Researcher: The target is an N-acetyltransferase domain-containing protein from Gammaproteobacteria. Target sequence: MHIRAYRDSDLPLLCQIFLRAVRETASRDYTPGQIAAWAQVDETRWRQKLADSIGLVAVVNSQPVGFITAIGTHIDLLFVSPDRARQGIGGALIEALCVQYPAQILTVDASITAKPCFTAHGFKVVAEQRVAARGEWFINYRMEKRVALR
The starting binder is a nanobody, numbered straight along the chain shown. Binder sequence: EVQLLESGGGLVQAGDSLRLSCAASGRTFSDYTFGWFRQAPGKEREFVAAISWYGDSTYYADSVKGRFTISRDNAKNTVYLQMNSLKPEDTAIYYCAARETLGFFMSFGVNRYPYWGQGTQVTVSS

In silico complex, binder last:
Amino acid sequence: MHIRAYRDSDLPLLCQIFLRAVRETASRDYTPGQIAAWAQVDETRWRQKLADSIGLVAVVNSQPVGFITAIGTHIDLLFVSPDRARQGIGGALIEALCVQYPAQILTVDASITAKPCFTAHGFKVVAEQRVAARGEWFINYRMEKRVALR
Amino acid sequence: EVQLLESGGGLVQAGDSLRLSCAASGRTFSDYTFGWFRQAPGKEREFVAAISWYGDSTYYADSVKGRFTISRDNAKNTVYLQMNSLKPEDTAIYYCAARETLGFFMSFGVNRYPYWGQGTQVTVSS
Repeated sequence: MHIRAYRDSDLPLLCQIFLRAVRETASRDYTPGQIAAWAQVDETRWRQKLADSIGLVAVVNSQPVGFITAIGTHIDLLFVSPDRARQGIGGALIEALCVQYPAQILTVDASITAKPCFTAHGFKVVAEQRVAARGEWFINYRMEKRVALR
Repeated sequence: EVQLLESGGGLVQAGDSLRLSCAASGRTFSDYTFGWFRQAPGKEREFVAAISWYGDSTYYADSVKGRFTISRDNAKNTVYLQMNSLKPEDTAIYYCAARETLGFFMSFGVNRYPYWGQGTQVTVSS
């Protein structure tokens, strides 16, 4: 496994990873209505937003298997292919992102599904939050980490 | 990177209506989720309403549900808050706020919105 910067050609595969991760992994924590509301992608808008983001992609056997993105110091997306679950890929992406933010505070609004991974990598919950998508209500967790100087 | 300017506040009587406007300039208007927040004297800023960047989902604080309507006009780069059946407890400075997101979740927390307008005063007398 190696981690590299996102490039525009990755986008279709990252969208597939996102959709599968929500439908197959996160579905254990959420209702079918919540999954339907969450598991939607507009590739044009994703491309525009990712152009303004720091993005890292985990690659195994020349294939993208996970990704993390940040807008400024706020982590926006973290998803791993269900085919590679529980292989430490999420943690490796978090740690690789942290290397780029020495002595800064990173934030994330972590889903129920993602919270344990962030906790294991030094993020602390500062608030439980009620959020919404397309007519459905969700709980997520505002978490923060002060990244070491080196 | 987006600049926000609220207008339409004023002094009104209980039961009246007002429409607030938030003009947005800068980056592409359609890339933002917008919210309205308010701050009464001596209180913390609180969520009022939000509208998704698609424009297809709206959310309201319980205290305003059924009375207030948020909408957006992408051609005019403007977000609106229609406030009907106003009450003295609606007296506050009203702020327009924006965030860039991929649209997965609508947040209601003040600290989740990086861009803010200057605010417009709404005063509702009994």
All structures here are modelled, and each change is judged by comparing how favourably a structure prediction model rates the interface with and without it, so nothing has been measured. Trial 1 is S30N + D56P + S107D, one change in each of the binder's three CDRs. The starting model places none of these residues reliably against the target. Explain how the trio changes binding.

Modeller: It erodes binding, by a plain margin in the predictions, so the starting design stays the reference. The variant has no trustworthy placement either, so the contacts cannot explain the loss or say which change matters.

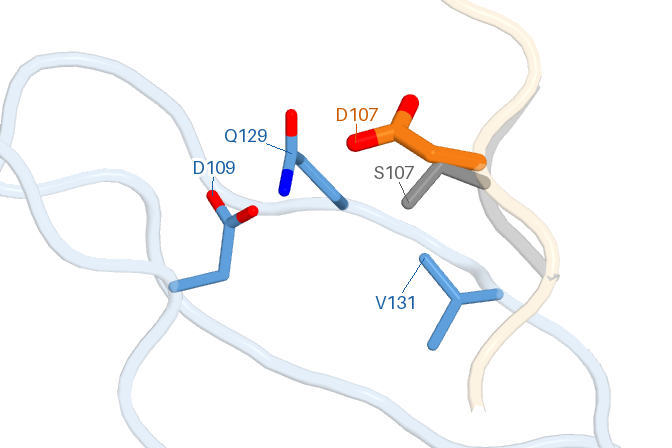
Close-up of S107D, with the old side chain in gray, the new one in orange and the target's D109, Q129 and V131 in blue. Each close-up shows one of several predicted models, with close polar atoms joined by dashes; a bond that most other predictions lack is treated as absent in the text.

Researcher: Trial 2 is E100N + T101L + M106I, all in CDR3. Again, the old residues have no reliable contacts to describe. If these changes were made, would binding to the target suffer?

Modeller: No, predicted binding would actually improve, and plainly. The binder now settles into a dependable modelled pose. The backbones of N100 and L101 hydrogen-bond to the target's K49, L101's side chain packs against I71, H74 and D76, and I106 pairs backbone to backbone with A132. A greasy leucine probably suits I71 better than threonine does, but the three changes came together and share the credit. All three are carried into the new reference.

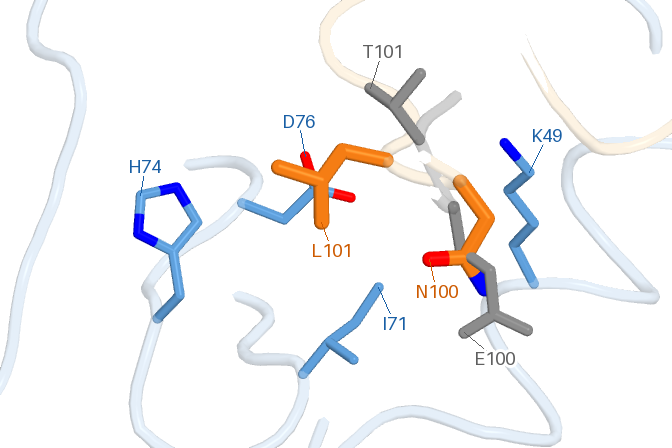
Close-up of E100N and T101L beside the target's K49, I71, H74 and D76.

Researcher: Trial 3 is R27L + G103K. In the reference, the binder's R27 in CDR1 forms a salt bridge with the target's D52, while G103 in CDR3 makes only slight contact with D76. Categorise the pair: affinity-enhancing, affinity-reducing, or affinity-neutral.

Modeller: Affinity-reducing, as predicted, by a plain margin. The reference stands. The variant's contacts can't be read with confidence, but leucine has no charge to offer D52, which may be part of the cost. Lysine's positive charge near D76 evidently does not make up for it.

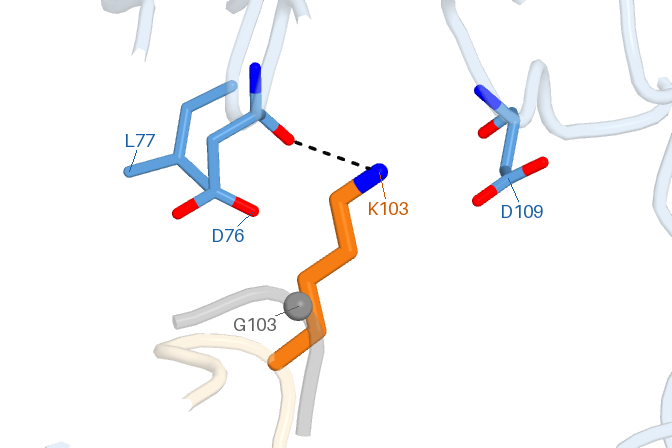
Close-up of G103K near the target's D76, L77 and D109.

Researcher: Trial 4 is R27N + L101N + F104R. The old R27 pairs with the target's D52, L101 packs on I71, H74 and D76 while its backbone bonds to K49, and F104 lies against F18 and W46. I was wondering whether you might tell me if this makes the binder a weaker one.

Modeller: Yes, a much weaker binder, by prediction, so the reference is unchanged. No reliable pose remains. The likely reason is that polar or charged side chains replace two greasy ones at nonpolar contacts, while R27's charge is lost as well. The trial can't separate the three.

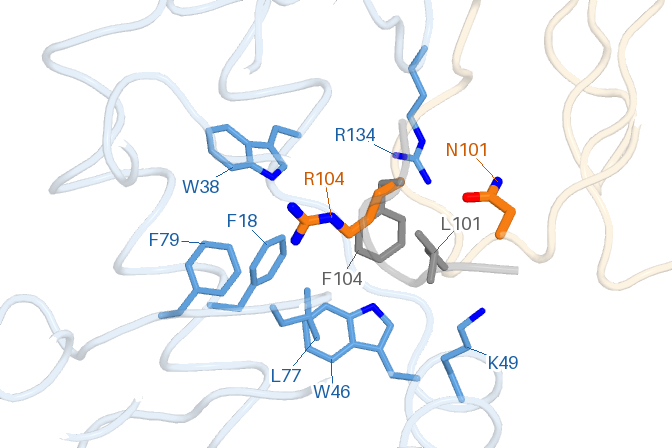
Close-up of L101N and F104R among the target's F18, W38, W46, K49, L77, F79 and R134.

Researcher: Trial 5 is a single change, F105L. The binder's F105, in CDR3, packs among the target's W38, V131, A133 and F138. Would you please tell me where the variant stands relative to the reference?

Modeller: Far behind the reference, according to the predictions, and the reference keeps its phenylalanine. The dependable pose disappears. Leucine is still greasy, so the loss probably reflects its smaller size and missing aromatic ring beside W38 and F138. With only one change made, the effect belongs to this position.

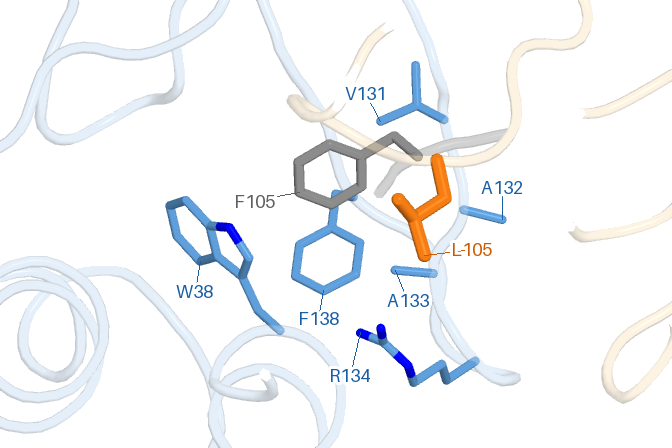
Close-up of F105L, with the target's W38, V131, A132, A133, R134 and F138.

Researcher: Trial 6 is L101Y + F108L. L101 packs on the target's I71, H74 and D76 and bonds to K49 through its backbone. F108, further along CDR3, packs on R130, V131, A132 and W137. Report the expected binding outcome relative to the reference.

Modeller: Likely impaired relative to the reference, by a plain margin, so neither change is kept. The variant gives no reliable contacts. Tyrosine may be too bulky where leucine sat, and leucine lacks the ring that F108 sets against W137, but the pair can't be untangled.

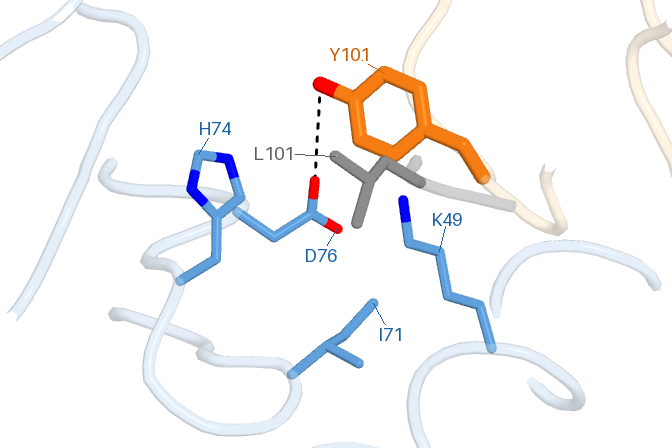
Close-up of L101Y beside the target's K49, I71, H74 and D76.

Researcher: Trial 7 is I106W alone. The binder's I106 pairs backbone to backbone with the target's A132. Explain how the change affects binding.

Modeller: It badly erodes binding, the predictions say, and I106 stays in the reference. No trustworthy pose survives. Tryptophan is much larger than isoleucine, so the likeliest problem is bulk that this close backbone pairing can't accommodate.

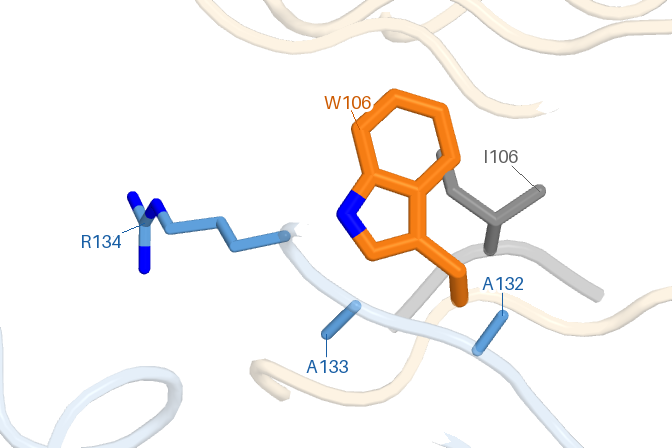
Close-up of I106W near the target's A132, A133 and R134.

Researcher: Trial 8 is S57D, in CDR2. The binder's S57 only grazes the target's R134 and G135. If the change were made, would binding suffer?

Modeller: No, binding would improve, by a plain predicted margin, and D57 joins the reference. Its side chain hydrogen-bonds to R134's backbone and packs on that residue. Nearby, the binder's Y54 moves from D42 and R45 onto R134, W53's backbone bonds to R45, and Y59's side chain bonds to A133's backbone. A negative side chain plausibly suits the neighbourhood of a positive arginine.

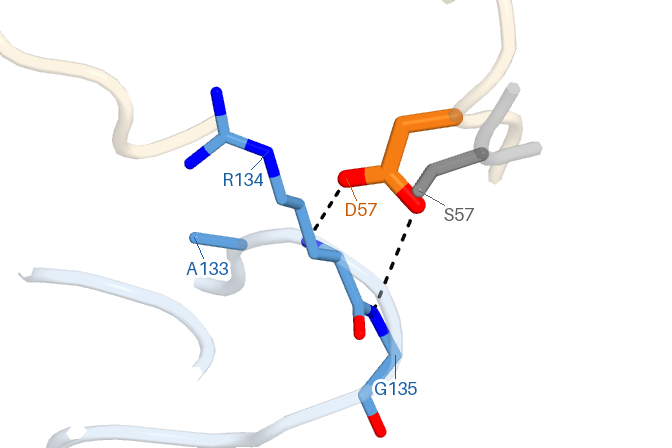
Close-up of S57D with the target's A133, R134 and G135.

Researcher: Trial 9 is Y54V + S107L. Y54 packs on the target's R134, and S107 lightly touches V131. Categorise the pair: affinity-enhancing, affinity-reducing, or affinity-neutral.

Modeller: Affinity-reducing, plainly so in the predictions, and the reference stays put. L107 does pack on V131, but V54 holds no steady contact. The binder also loses W53's backbone bond to R45 and R112's salt bridge with D109, while its R99 comes near the like-charged R142. The added greasy contact probably doesn't repay those losses, though neither change can be blamed alone.

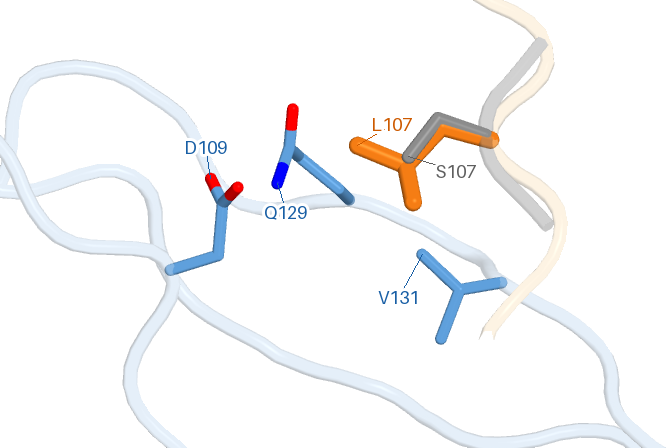
Close-up of S107L near the target's D109, Q129 and V131.

Researcher: Trial 10 is L101T. The binder's L101 packs on the target's I71, H74 and D76, with its backbone bonded to K49. I was wondering whether you might tell me if this makes the binder a weaker one.

Modeller: Not weaker, just about equivalent, as modelled. The reference therefore keeps leucine. T101 retains the backbone bond to K49 and gains a side-chain hydrogen bond to D76. The binder's N100 also bonds to K49, and F104 packs on R134. It looks like an even trade of greasy packing for polar contact.

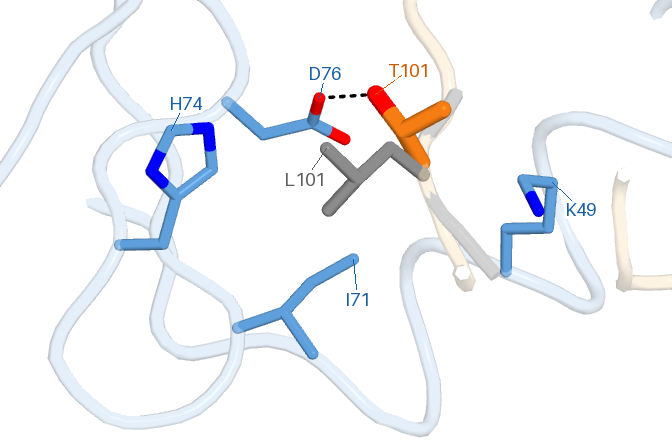
Close-up of L101T with the target's K49, I71, H74 and D76.

Researcher: Trial 11 is T28S + D57S. T28, in CDR1, has no steady contact, while D57's side chain bonds to the backbone of the target's R134 and packs on it. Would you please tell me where the variant stands relative to the reference?

Modeller: Behind the reference, by a plain predicted margin, so D57 and T28 both remain. S57 hardly meets R134, Y54 leaves R134 to bond with D42, and the bonds from W53 to R45 and from Y59 to A133 vanish. Losing the acid beside R134 is the likely reason, in line with trial 8, although T28S came along with it.

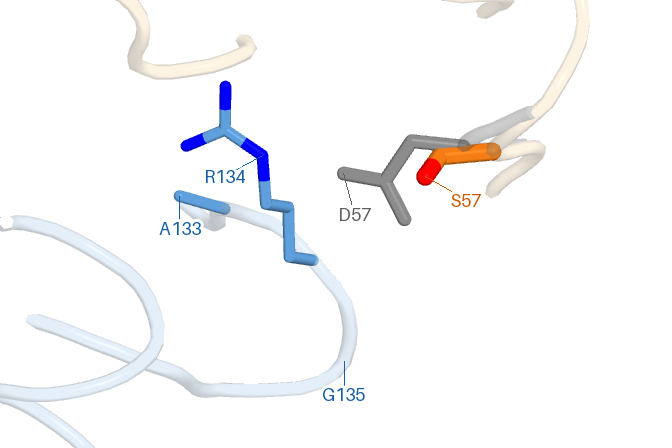
Close-up of D57S beside the target's A133, R134 and G135.

Researcher: Trial 12 is L102M. The binder's L102, in CDR3, packs on the target's W46, K49, L50 and L77, and its backbone bonds to D76. Report the expected outcome relative to the reference.

Modeller: Likely improved relative to the reference, by a plain margin, so M102 is carried forward. The contacts don't explain why. M102 touches K49, I71 and D76 only lightly, D31 loses its backbone bond to K49, and L101 no longer packs on D76.

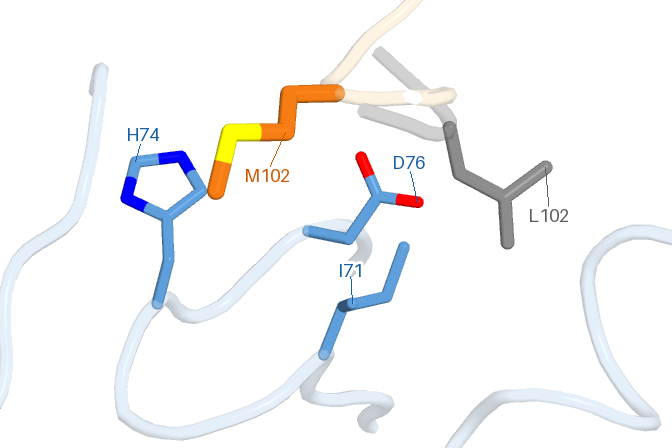
Close-up of L102M near the target's I71, H74 and D76, with the old binder laid onto the new pose.

Researcher: Trial 13 is R27K + D31N + Y54T. R27 forms a salt bridge with the target's D52, D31 in CDR1 just touches Q48, and Y54 packs on R134. Explain how the trio changes binding.

Modeller: It leaves predicted binding about as it is, and the reference is unchanged. K27 has only a slight contact with D52, and T54 packs on R45 instead of R134. N31 packs on K49 and bonds to it through its backbone, as N100 now does, while W53 loses its bond to R45. Gains and losses seem to cancel.

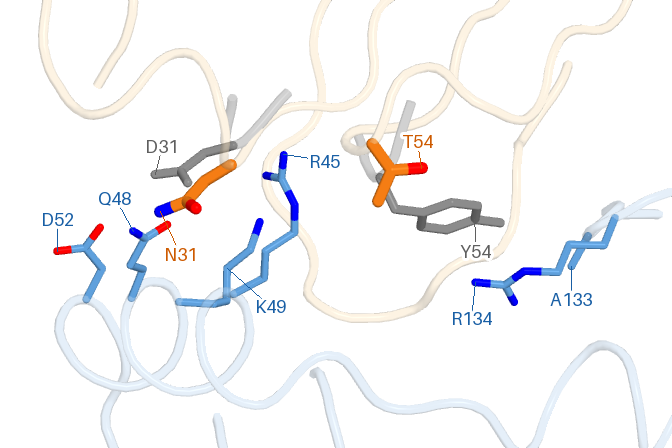
Close-up of D31N and Y54T among the target's R45, Q48, K49, D52, A133 and R134.

Researcher: Trial 14 is F105S + I106T + R112K, all in CDR3. F105 packs among the target's W38, V131, A132, A133 and F138, and I106 pairs with A132's backbone. R112 forms a salt bridge with D109, bonds to Q129 and packs there and on R142, despite the like charge. Would binding suffer?

Modeller: Yes, binding would suffer badly, by prediction, and the reference stays. No dependable pose is left. Small, polar serine is a poor substitute for phenylalanine in a greasy pocket, which probably contributes, but the trial can't divide the blame.

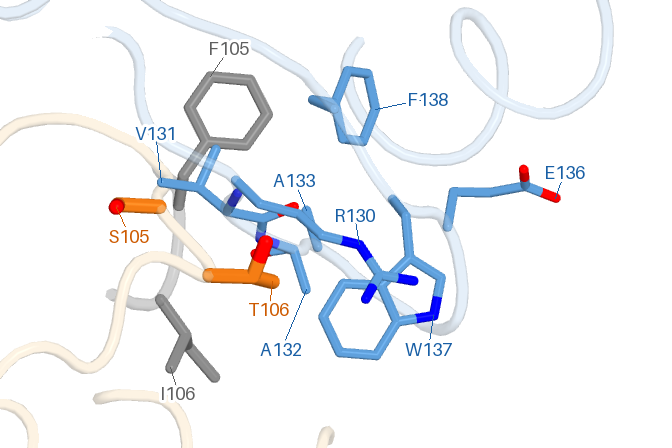
Close-up of F105S and I106T near the target's R130, V131, A132, A133, E136, W137 and F138, with the variant laid onto the earlier design's pose.

Researcher: Trial 15 is G103N + F104P. G103's backbone bonds to the target's D76, and F104 packs on F18, W46 and L77. Categorise the pair: affinity-enhancing, affinity-reducing, or affinity-neutral.

Modeller: Affinity-enhancing, and by a large predicted margin, so both changes enter the reference. N103 keeps the backbone bond to D76 and adds one from its side chain. P104 packs on W38 and A133 instead. D31 regains its backbone bond to K49 and packs there, and L101 packs on D76 again. The extra polar contact with D76 may help, but the two changes share the credit.

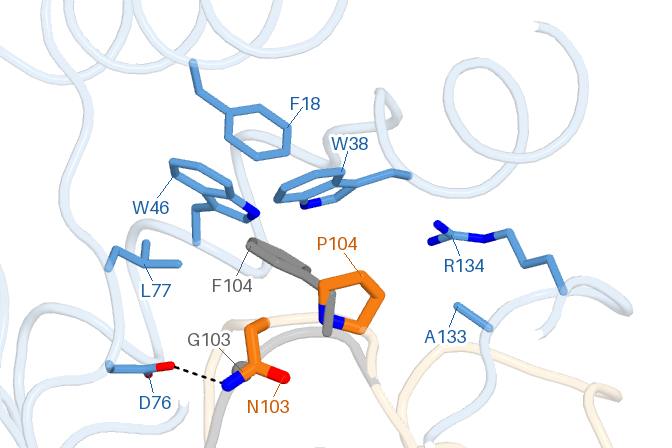
Close-up of G103N and F104P with the target's F18, W38, W46, D76, L77, A133 and R134.

Researcher: Trial 16 is Y54E. The binder's Y54 packs on the target's R134. I was wondering whether you might tell me if this makes the binder a weaker one.

Modeller: Not weaker, just about equivalent in the predictions, so Y54 stays in the reference. E54 forms a salt bridge with R134, D57 bonds to G135's backbone, and R112 packs on Q129. Against that, W53 loses its bond to R45 and its packing on K49, and N100 loses its bond to K49. The new charge pairing is probably offset by those losses.

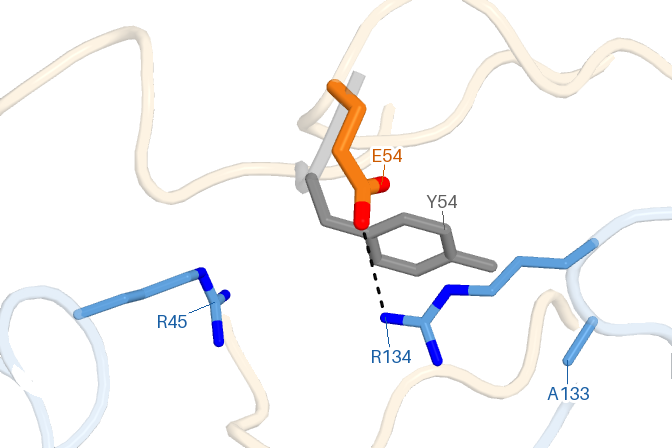
Close-up of Y54E beside the target's R45, A133 and R134.

Researcher: Trial 17 is D31T + L101G + M102F. D31 packs on the target's K49 and bonds to it through its backbone, with D52's like charge close by. L101 packs on I71, H74 and D76, its backbone also bonded to K49. M102 now packs on W46, K49, L50 and L77, its backbone bonded to D76. Where does the variant stand relative to the reference?

Modeller: Far behind the reference, as predicted, so none of it is kept. The backbone bonds all survive, T31 also reaches R45 and Q48, and F102 even adds packing on T69 and D76. What is clearly missing is L101's side-chain packing, since glycine has no side chain to supply it. That is a plausible cause, not an isolated one.

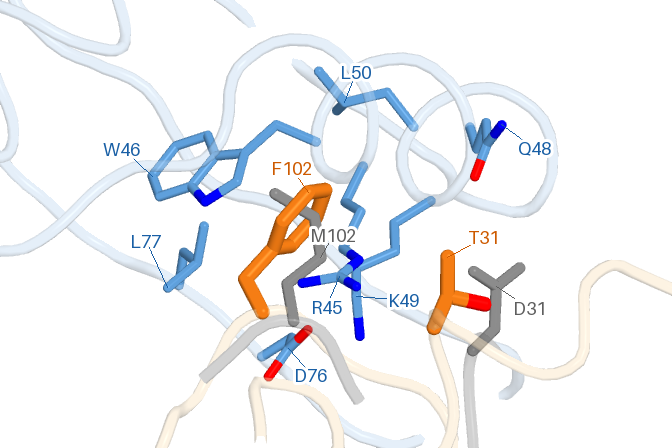
Close-up of D31T and M102F among the target's R45, W46, Q48, K49, L50, D76 and L77.

Researcher: Trial 18 is D31S + F108Y. D31 packs on the target's K49 and bonds to it through its backbone, and F108 packs on R130, V131, A132 and W137. Report the expected outcome relative to the reference.

Modeller: Likely impaired relative to the reference, and by a large margin, so the reference holds. S31 keeps both contacts with K49, but Y108 packs only on W137, and R112 loses its bond to Q129. Tyrosine's added polar hydroxyl may sit badly against V131 and A132, though D31S could also contribute.

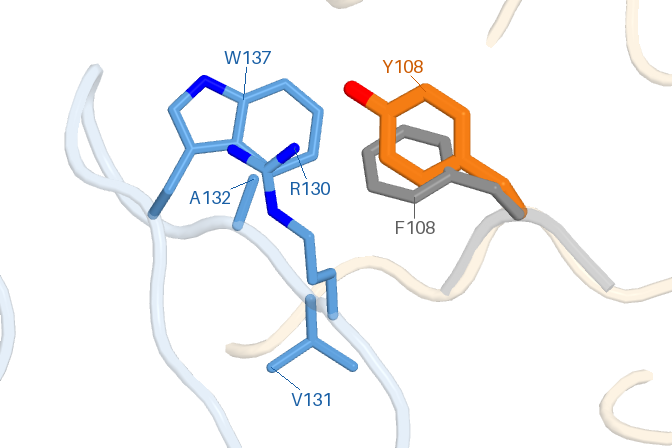
Close-up of F108Y with the target's R130, V131, A132 and W137.

Researcher: Which design is the overall best, then?

Modeller: The one from trial 15, predicted to be far ahead of the start. It carries S57D, E100N, T101L, L102M, G103N, F104P and M106I. Final binder sequence: EVQLLESGGGLVQAGDSLRLSCAASGRTFSDYTFGWFRQAPGKEREFVAAISWYGDDTYYADSVKGRFTISRDNAKNTVYLQMNSLKPEDTAIYYCAARNLMNPFISFGVNRYPYWGQGTQVTVSS

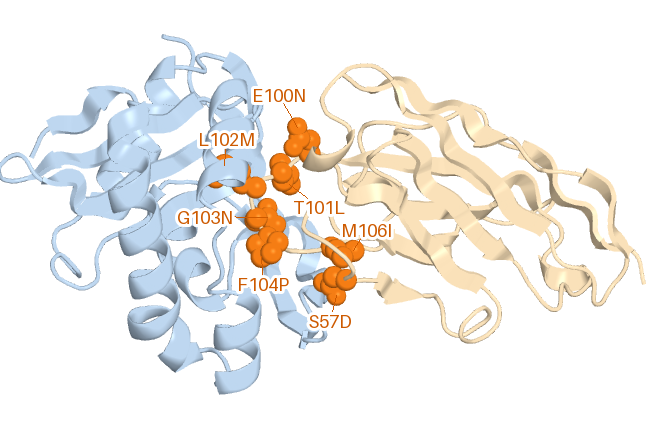
The whole final complex, target in pale blue and binder in pale orange, with the side chains that differ from the start shown as orange spheres.

Researcher: What does this target want from a binder?

Modeller: The predictions favor a CDR3 that does most of the work, with CDR1 and CDR2 bracing its edges. The clearest demand is at 105, where a large aromatic side chain fills the greasy pocket around the target's W38, V131, A133 and F138. Leucine alone costs a great deal there. At 106, a mid-sized greasy residue such as isoleucine suits the backbone pairing with A132, and tryptophan alone is very costly. At 108, phenylalanine looks best against V131, A132 and W137. Leucine and tyrosine both appear in losing combinations, so that lesson is less certain.

Position 101 accepts leucine or threonine about equally beside I71, H74 and D76, while asparagine, tyrosine and glycine appear only in losing combinations. Methionine is favored over leucine at 102, for reasons the contacts don't show. Asparagine at 103 and proline at 104 do well as a pair near D76 and W38, but their separate shares are unknown.

In CDR2, an acid at 57 is favored beside R134. Position 54 is forgiving, since tyrosine and glutamate come out level. In CDR1, a positive residue at 27 makes sense opposite D52. Lysine there is tolerated in a trio that comes out level, whereas leucine and asparagine occur in losing sets. At 31, the backbone bond to K49 forms with several side chains, so the case for aspartate itself is weak.

What to avoid, on these predictions, is shrinking the aromatic at 105, forcing bulk in at 106, or giving up the acid at 57. Putting polar or charged groups against the greasy patches also looks unwise, though that rests mostly on combined changes.